A nanobody against an RNase III domain-containing protein from Candidatus Marsarchaeota

The binder covered a helical surface of the target, where nonpolar side chains lay among charged and polar ones. Nothing was tested at the bench, so all structures and binding outcomes here were computed.

Target sequence: MNYNDLIRIVLDDKKYSIVGDALLNAAATLHSIDKGKPKSVRVKNTVLANALRQVGLSDIHRRSKHKLADIYEAIVGYAYLNNLITLEDLRSIFVRFESERLDSDAFIATLNFLIGKIKGEGKI

Starting nanobody: QVQLVESGGGSVQAGGSLRLSCAASGYTDSIDVMAWFRQAPGKGDERVAVIYEFVGATNYADSVKGRFTISQDNAKNTVYLQMNSLKPEDTALYYCASWTYDPGGGLTENWGQGTQVTVSS

Backbone model:
């Protein structure tokens, strides 16, 4: 299974983006606590879209930022619902970033981790 | 248990090139992230380049964009830093780092000892 197949799978079912959105916001909120600046965090669509664009997936650069953010969130939700990742995995990736405000580099690192887990299960 | 050993440092004239190597050993899983850092005299550490193994994405410090290239070989035991158009301000101790994310949220990071790069005018 390649990236295009993964994107088709995750877009066919809204549960993936719903779960992924919740997980990313929870992990980012925990990160703010870990960095001593506790606040409720919602991860911005532009940050997720920018991360997805930098990994060079086919046809992905033509999609709107909302659609790209939905795809990012759906990949997270897919990995979670298939027992490939936990909330603590996401939190541990964020720990190496010093700022409580996560930028696109943190989400490239997260995407790299997600793809590594999905490939390791033979799903890509 | 990952060990990182850098090589390829040395002295070179401004405008010259060097290729640094970072050989990784002692790991049982793929390394998720490899990066090159440098420390110049009187300055803090700077991440020069990073490569994300599974998505193939790379990123660079602004000071080296267009001059330096990070890459890895097919065996994925070694990463390289190709440094072109070297300047005296590139003089630093260059060292590599790796990150592996373990099941259950563990993070294992490793640092190499470094290799000296000296660029003379």
């Amino acid at each position: 299974m390649n990236y295009n197949d993964l994107i088709r799978i995750v877009l066919d079912d809204k549960k993936y983006s719903i779960v992924g959105d919740a997980l990313l916001n929870a992990a980012a909120t925990l990160h703010s606590i870990d960095k001593g600046k506790p606040k409720s965090v919602r991860v911005k669509n532009t940050v997720l879209a920018n991360a997805l664009r930098q990994v060079g997936l086919s046809d992905i650069h033509r999609r709107s930022k909302h659609k790209l953010a939905d795809i990012y969130e759906a990949i997270v939700g897919y990995a979670y619902l298939n027992n490939l990742i936990t909330l603590e995995d996401l939190r541990s990736i964020f720990v190496r970033f010093e700022s409580e405000r996560l930028d696109s580099d943190a989400f490239i690192a997260t995407l790299n981790f997600l793809i590594g887990k999905i490939k390791g299960e033979g799903k890509i | 248990q990952v060990q990182l050993v850098e090589s390829g440092g040395g002295s070179v004239q401004a405008g010259g090139s060097l290729r640094l190597s970072c050989a990784a050993s002692g790991y049982t899983d793929s390394i998720d992230v490899m990066a090159w850092f440098r420390q110049a005299p009187g300055k803090g550490d700077e991440r020069v380049a990073v490569i994300y193994e599974f998505v193939g994405a790379t990123n660079y410090a602004d000071s080296v964009k267009g001059r330096f290239t990070i890459s890895q070989d097919n065996a994925k035991n070694t990463v390289y830093l190709q440094m072109n158009s070297l300047k005296p301000e590139d003089t630093a101790l260059y060292y590599c780092a790796s990150w592996t994310y373990d099941p259950g949220g563990g993070l294992t990071e490793n640092w190499g000892q470094g290799t000296q790069v000296t660029v003379s005018s």

Residues were numbered sequentially along each chain, without an antibody numbering scheme. At the start, the binder's CDR2 loop lay across target I108, A109 and N112, with binder D32, E53, F54 and V55 all making backbone hydrogen bonds to N112. CDR3 reached target D89, R96 and F113, and framework R47 formed a salt bridge with target D105. Each trial mutated the best design so far, the incumbent.

The first trial made T108V in CDR3, where the threonine had no lasting contact with the target. The predicted binding call was essentially no change, and the incumbent stayed. Valine found no partner either, which probably explained why losing the hydroxyl mattered little.

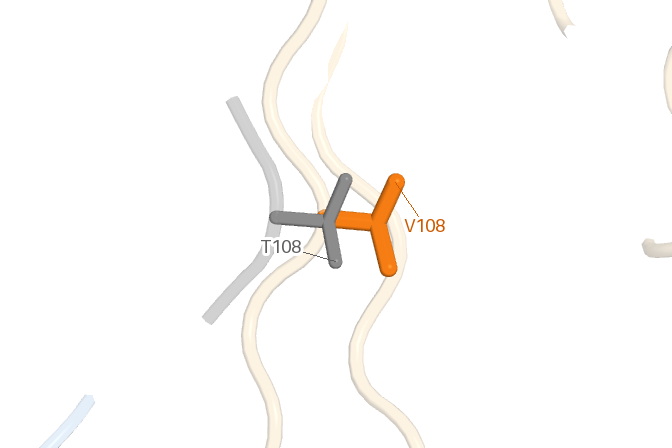
Binder T108V, with no target residue near enough to draw; close-ups show the old side chain in gray, the new in orange and target residues in blue. Throughout, dashed lines are the polar contacts of just the one model drawn; the text follows the consensus of the predictions, so the two can differ.

The second trial paired Y52H with D102S. Binder Y52 had hydrogen-bonded to target D105 and rested against I108, A109 and N112, while D102 only grazed target D89. The variant was predicted to underperform the incumbent by a wide margin. It could not be placed reliably on the target. The shorter histidine may have failed to bridge the same residues, but the mutations were not separated.

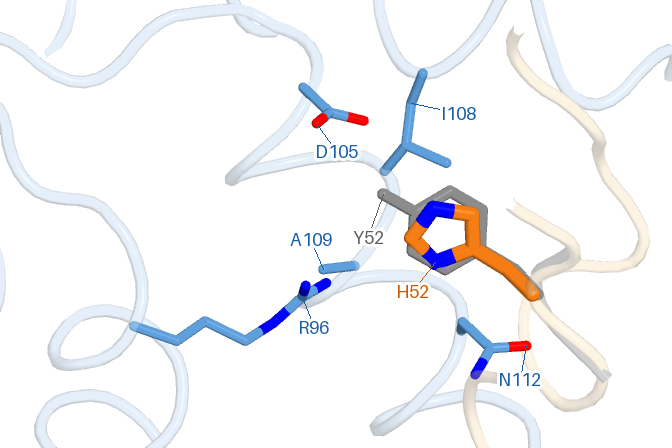
Y52H, overlaid on the earlier pose, with target D105, I108, A109 and N112.

The third trial made Y52L alone, replacing the same ring and its bond to target D105. In prediction, this was a large setback, and no dependable binding position emerged. Leucine and histidine both lacked tyrosine's long-reaching hydroxyl, suggesting that the site needed a ring against the helix together with a donor for the aspartate.

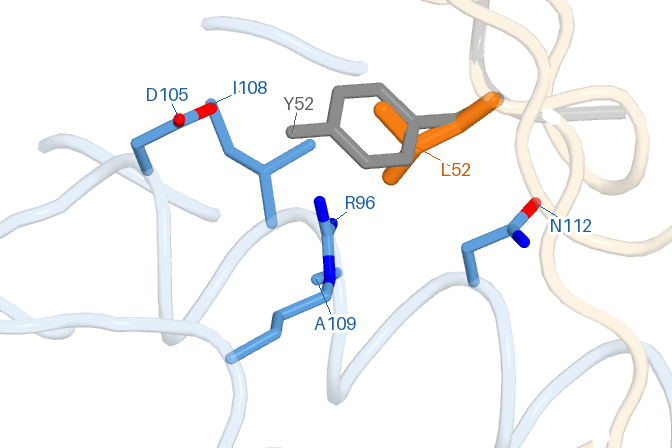
Y52L, overlaid on the earlier pose, with target D105, I108, A109 and N112.

The fourth trial combined Y101F and L107R in CDR3. Binder Y101 had contacted target S92, I93 and F113 and hydrogen-bonded to R96; L107 had brushed target S92 and V95. The modeled variant probably bound far worse, and its placement was uncertain. A new positive charge near target R96 was one possible cause, though the loss could not be assigned to either mutation.

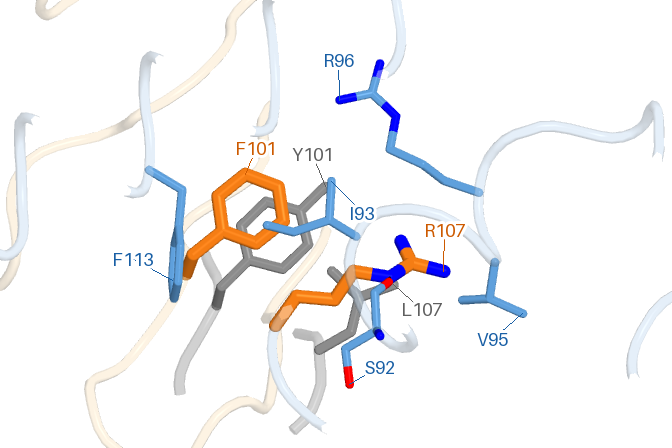
Y101F and L107R with target S92, I93, V95, R96 and F113.

The fifth trial joined D32L in CDR1 to A57V in CDR2. Binder D32 had made a backbone hydrogen bond to target N112, and A57 had only skimmed target Q54, V55 and I108. The pair produced tighter predicted binding and became the incumbent. V57 settled against target Q54 and I108, while L32 hardly reached N112. The whole binder shifted: its I31 met target F113 and G116, and its R47 no longer sat near the like-charged target R96. Added nonpolar contact and less repulsion may both have helped, but neither mutation could be credited alone.

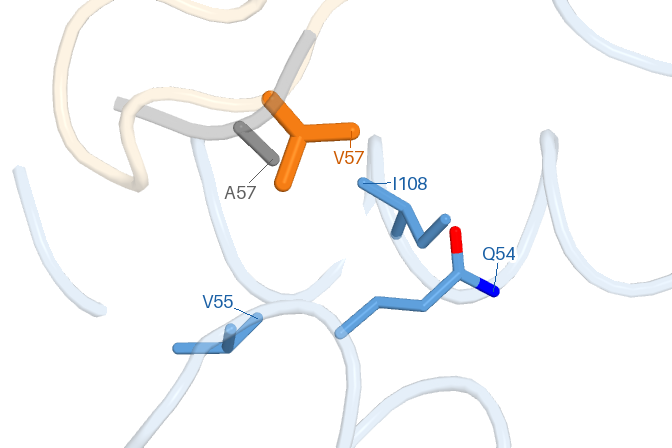
A57V with target Q54, V55 and I108.

The sixth trial made Y101K. In the shifted complex, the tyrosine had lain against target I85, D89, F113 and K117, hydrogen-bonding to D89 and the backbone of L84. The model suggested that lysine greatly loosened binding, and it gave no trustworthy arrangement. Despite the nearby aspartate, a positive charge was probably unwelcome beside target F113 and K117.

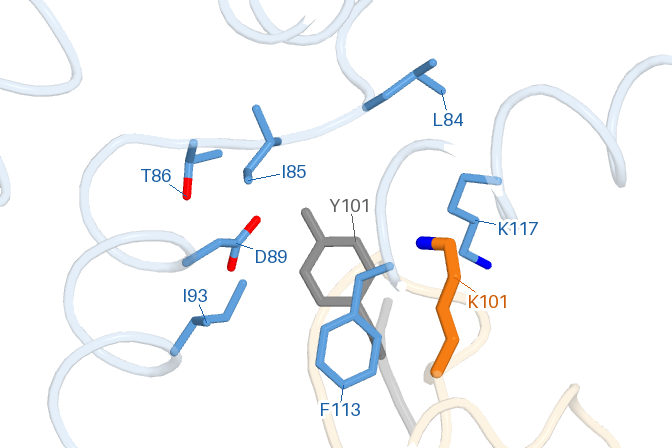
Y101K, overlaid on the earlier pose, with target L84, I85, D89, F113 and K117.

The seventh trial made Y101L, removing the same ring and its hydrogen bonds. The predicted call was a gain, and this design, carrying D32L, A57V and Y101L, became the incumbent. Leucine nestled against target F113, G116 and K117. Binder I31 gave up its contacts with F113 and G116, while L32 now lay against target N112 and F113 and regained the backbone bond to N112. A compact nonpolar residue apparently suited this patch, and the tyrosine's hydrogen bonds were dispensable here.

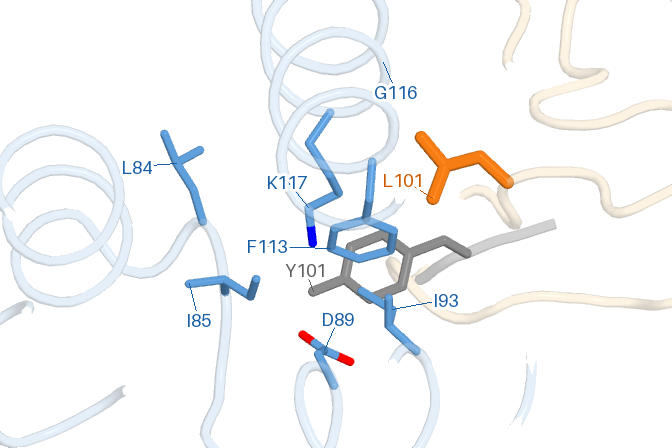
Y101L with target D89, F113, G116 and K117.

The eighth trial combined V55S and V57D. Binder V55 had sat among target V55, L111, N112 and I115, with a backbone bond to N112, and binder V57 had touched target V55 and I108. The variant fell far short of the incumbent in predicted binding, with no reliable placement. Putting a hydroxyl and a carboxylate on this largely hydrophobic patch was the likely cost, although their shares were unknown.

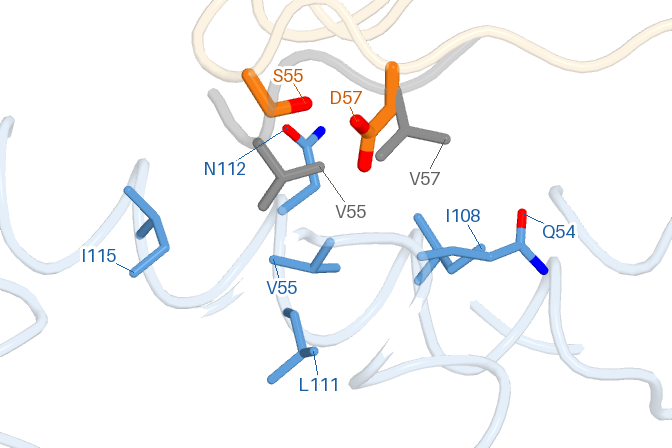
V55S and V57D, overlaid on the earlier pose, with target V55, I108, L111 and I115.

The ninth trial made V33I in CDR1, where valine had only brushed target N112. The computed result was a setback. Isoleucine gained a contact with target F97, so the contacts did not explain the loss.

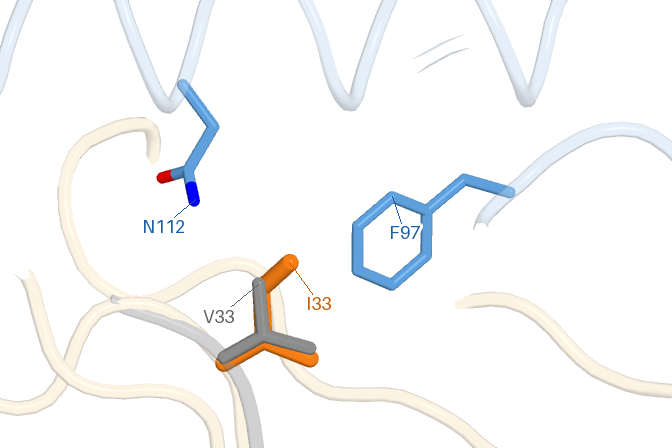
V33I with target F97 and N112.

The tenth trial made L101R, replacing the leucine that lay against target F113, G116 and K117. By the model, this variant probably bound far worse, and it had no well-defined position on the target. As with lysine, the likely trouble was a positive charge on a nonpolar patch next to target K117.

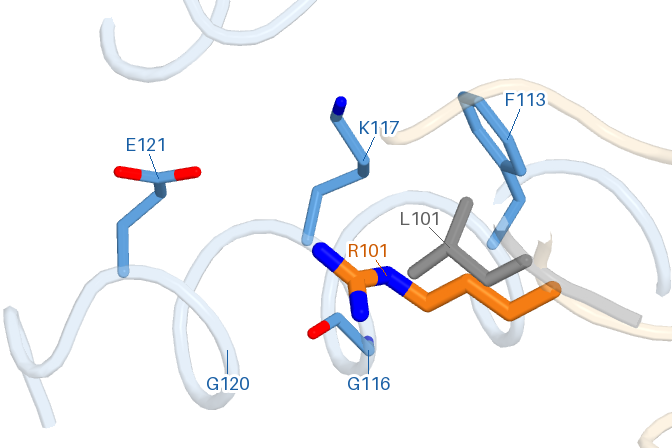
L101R with target F113, G116 and K117.

The eleventh trial made V33Y, again replacing the valine at the edge of target N112. It produced much weaker predicted binding. The tyrosine only grazed target R96, and binder L32 lost its packing against N112, although binder F54 and E109 picked up contacts. Taken with V33I, this suggested little tolerance for extra bulk at position 33.

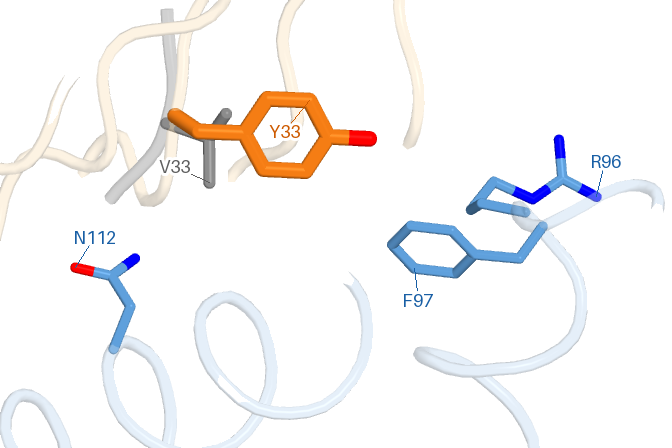
V33Y with target R96, F97 and N112.

The twelfth trial paired V55L with G105A. Binder V55 had occupied the patch of target V55, L111, N112 and I115, while G105 had skimmed target D89, F113 and K117. The modeled complex indicated much looser binding. Leucine kept L111 and N112 but lost target V55 and I115, and alanine made no lasting contact. The hydrogen bonds from binder Y52 to target D105 and from binder E53 to target N112 also disappeared. Leucine may have unseated CDR2, but the alanine's part was not isolated.

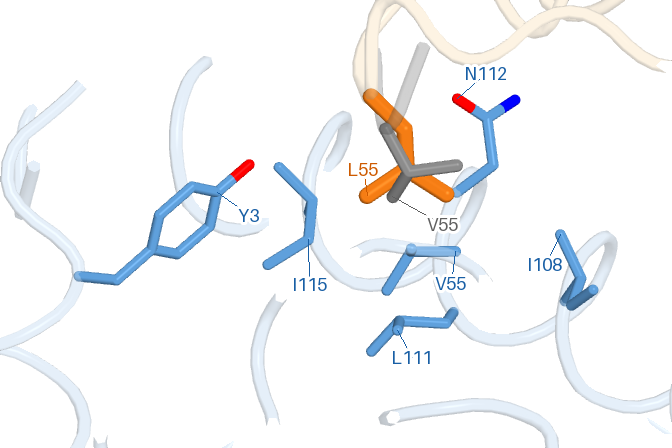
V55L with target V55, L111, N112 and I115.

The thirteenth trial made E53R, at a residue that had formed a backbone hydrogen bond to target N112. The predicted call was a large loss. Arginine scarcely reached N112, and target D105 lost both its salt bridge with binder R47 and its hydrogen bond with binder Y52. The charge reversal or added length may have displaced the loop, disturbing contacts well beyond the mutation.

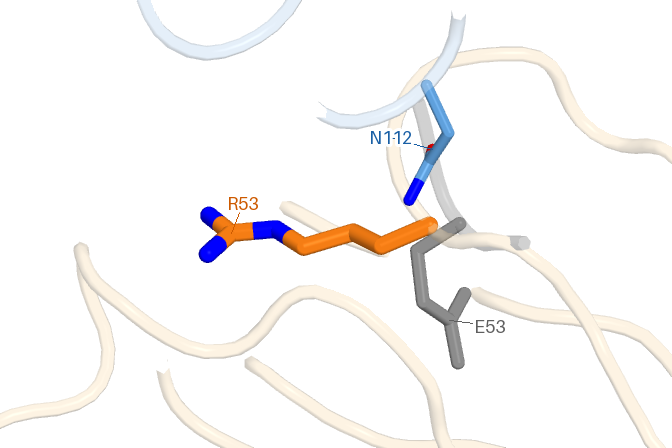
E53R with target N112.

The fourteenth trial made G105S, where glycine had lightly touched target D89, F113 and K117. The variant was predicted to roughly match the incumbent, which was retained. Serine made no persistent contact, so this position probably had room for a small side chain without benefiting from it.

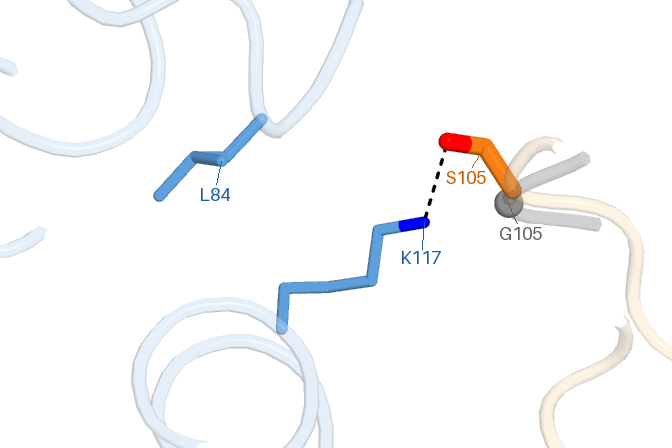
G105S with target L84 and K117.

The fifteenth trial made V55I, enlarging the valine seated among target V55, L111, N112 and I115. In prediction, it was a setback. Isoleucine kept most of those contacts and the backbone bond but lost L111, and binder L32 and Y52 lost packing against target N112 and D105, respectively. Together with the serine and leucine variants, this suggested a site closely fitted to valine.

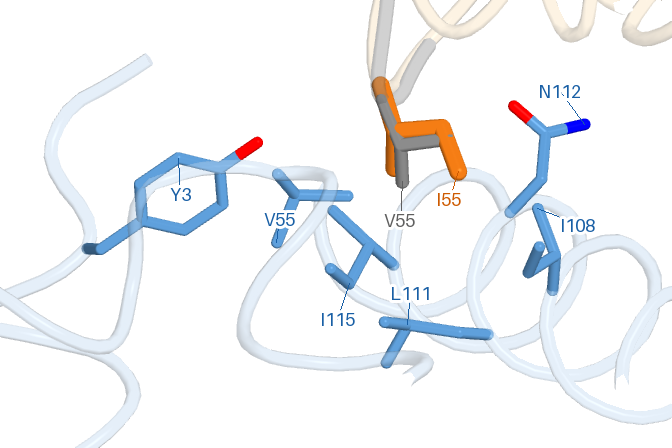
V55I with target V55, L111, N112 and I115.

The best design overall came from the seventh trial and carried D32L, A57V and Y101L. It was predicted to bind far better than the starting nanobody, with a confidently modeled interface.

Final sequence: QVQLVESGGGSVQAGGSLRLSCAASGYTDSILVMAWFRQAPGKGDERVAVIYEFVGVTNYADSVKGRFTISQDNAKNTVYLQMNSLKPEDTALYYCASWTLDPGGGLTENWGQGTQVTVSS

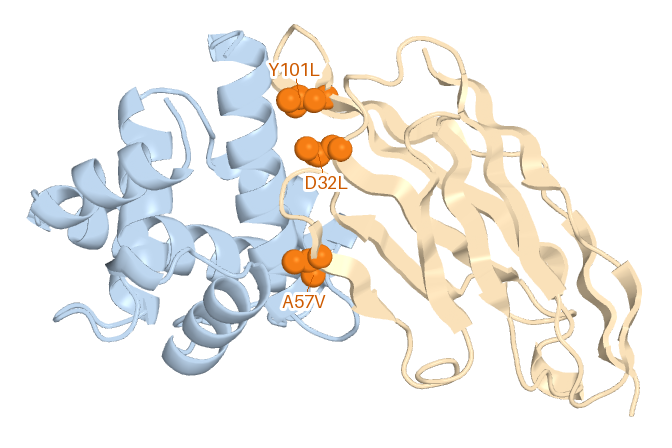
The final complex, with the target in pale blue, the binder in pale orange and side chains that differ from the start as orange spheres.

The predictions favored a binder anchored on target N112 through backbone hydrogen bonds from binder positions 32, 53, 54 and 55, with target D105 held by binder R47, Y52 and N59. Position 52 did best as tyrosine and position 53 as glutamate. The hydrophobic patch of target V55, I108, L111 and I115 suited valines at binder positions 55 and 57, and target F113 suited leucines at 32, 101 and 107, although the gains at 32 and 57 were only seen together. The predictions argued against positive charge at binder 53 or 101, anything larger than valine at 33 or 55, and making 55 and 57 polar together. The single mutations tried at binder 105 and 108 made little predicted difference.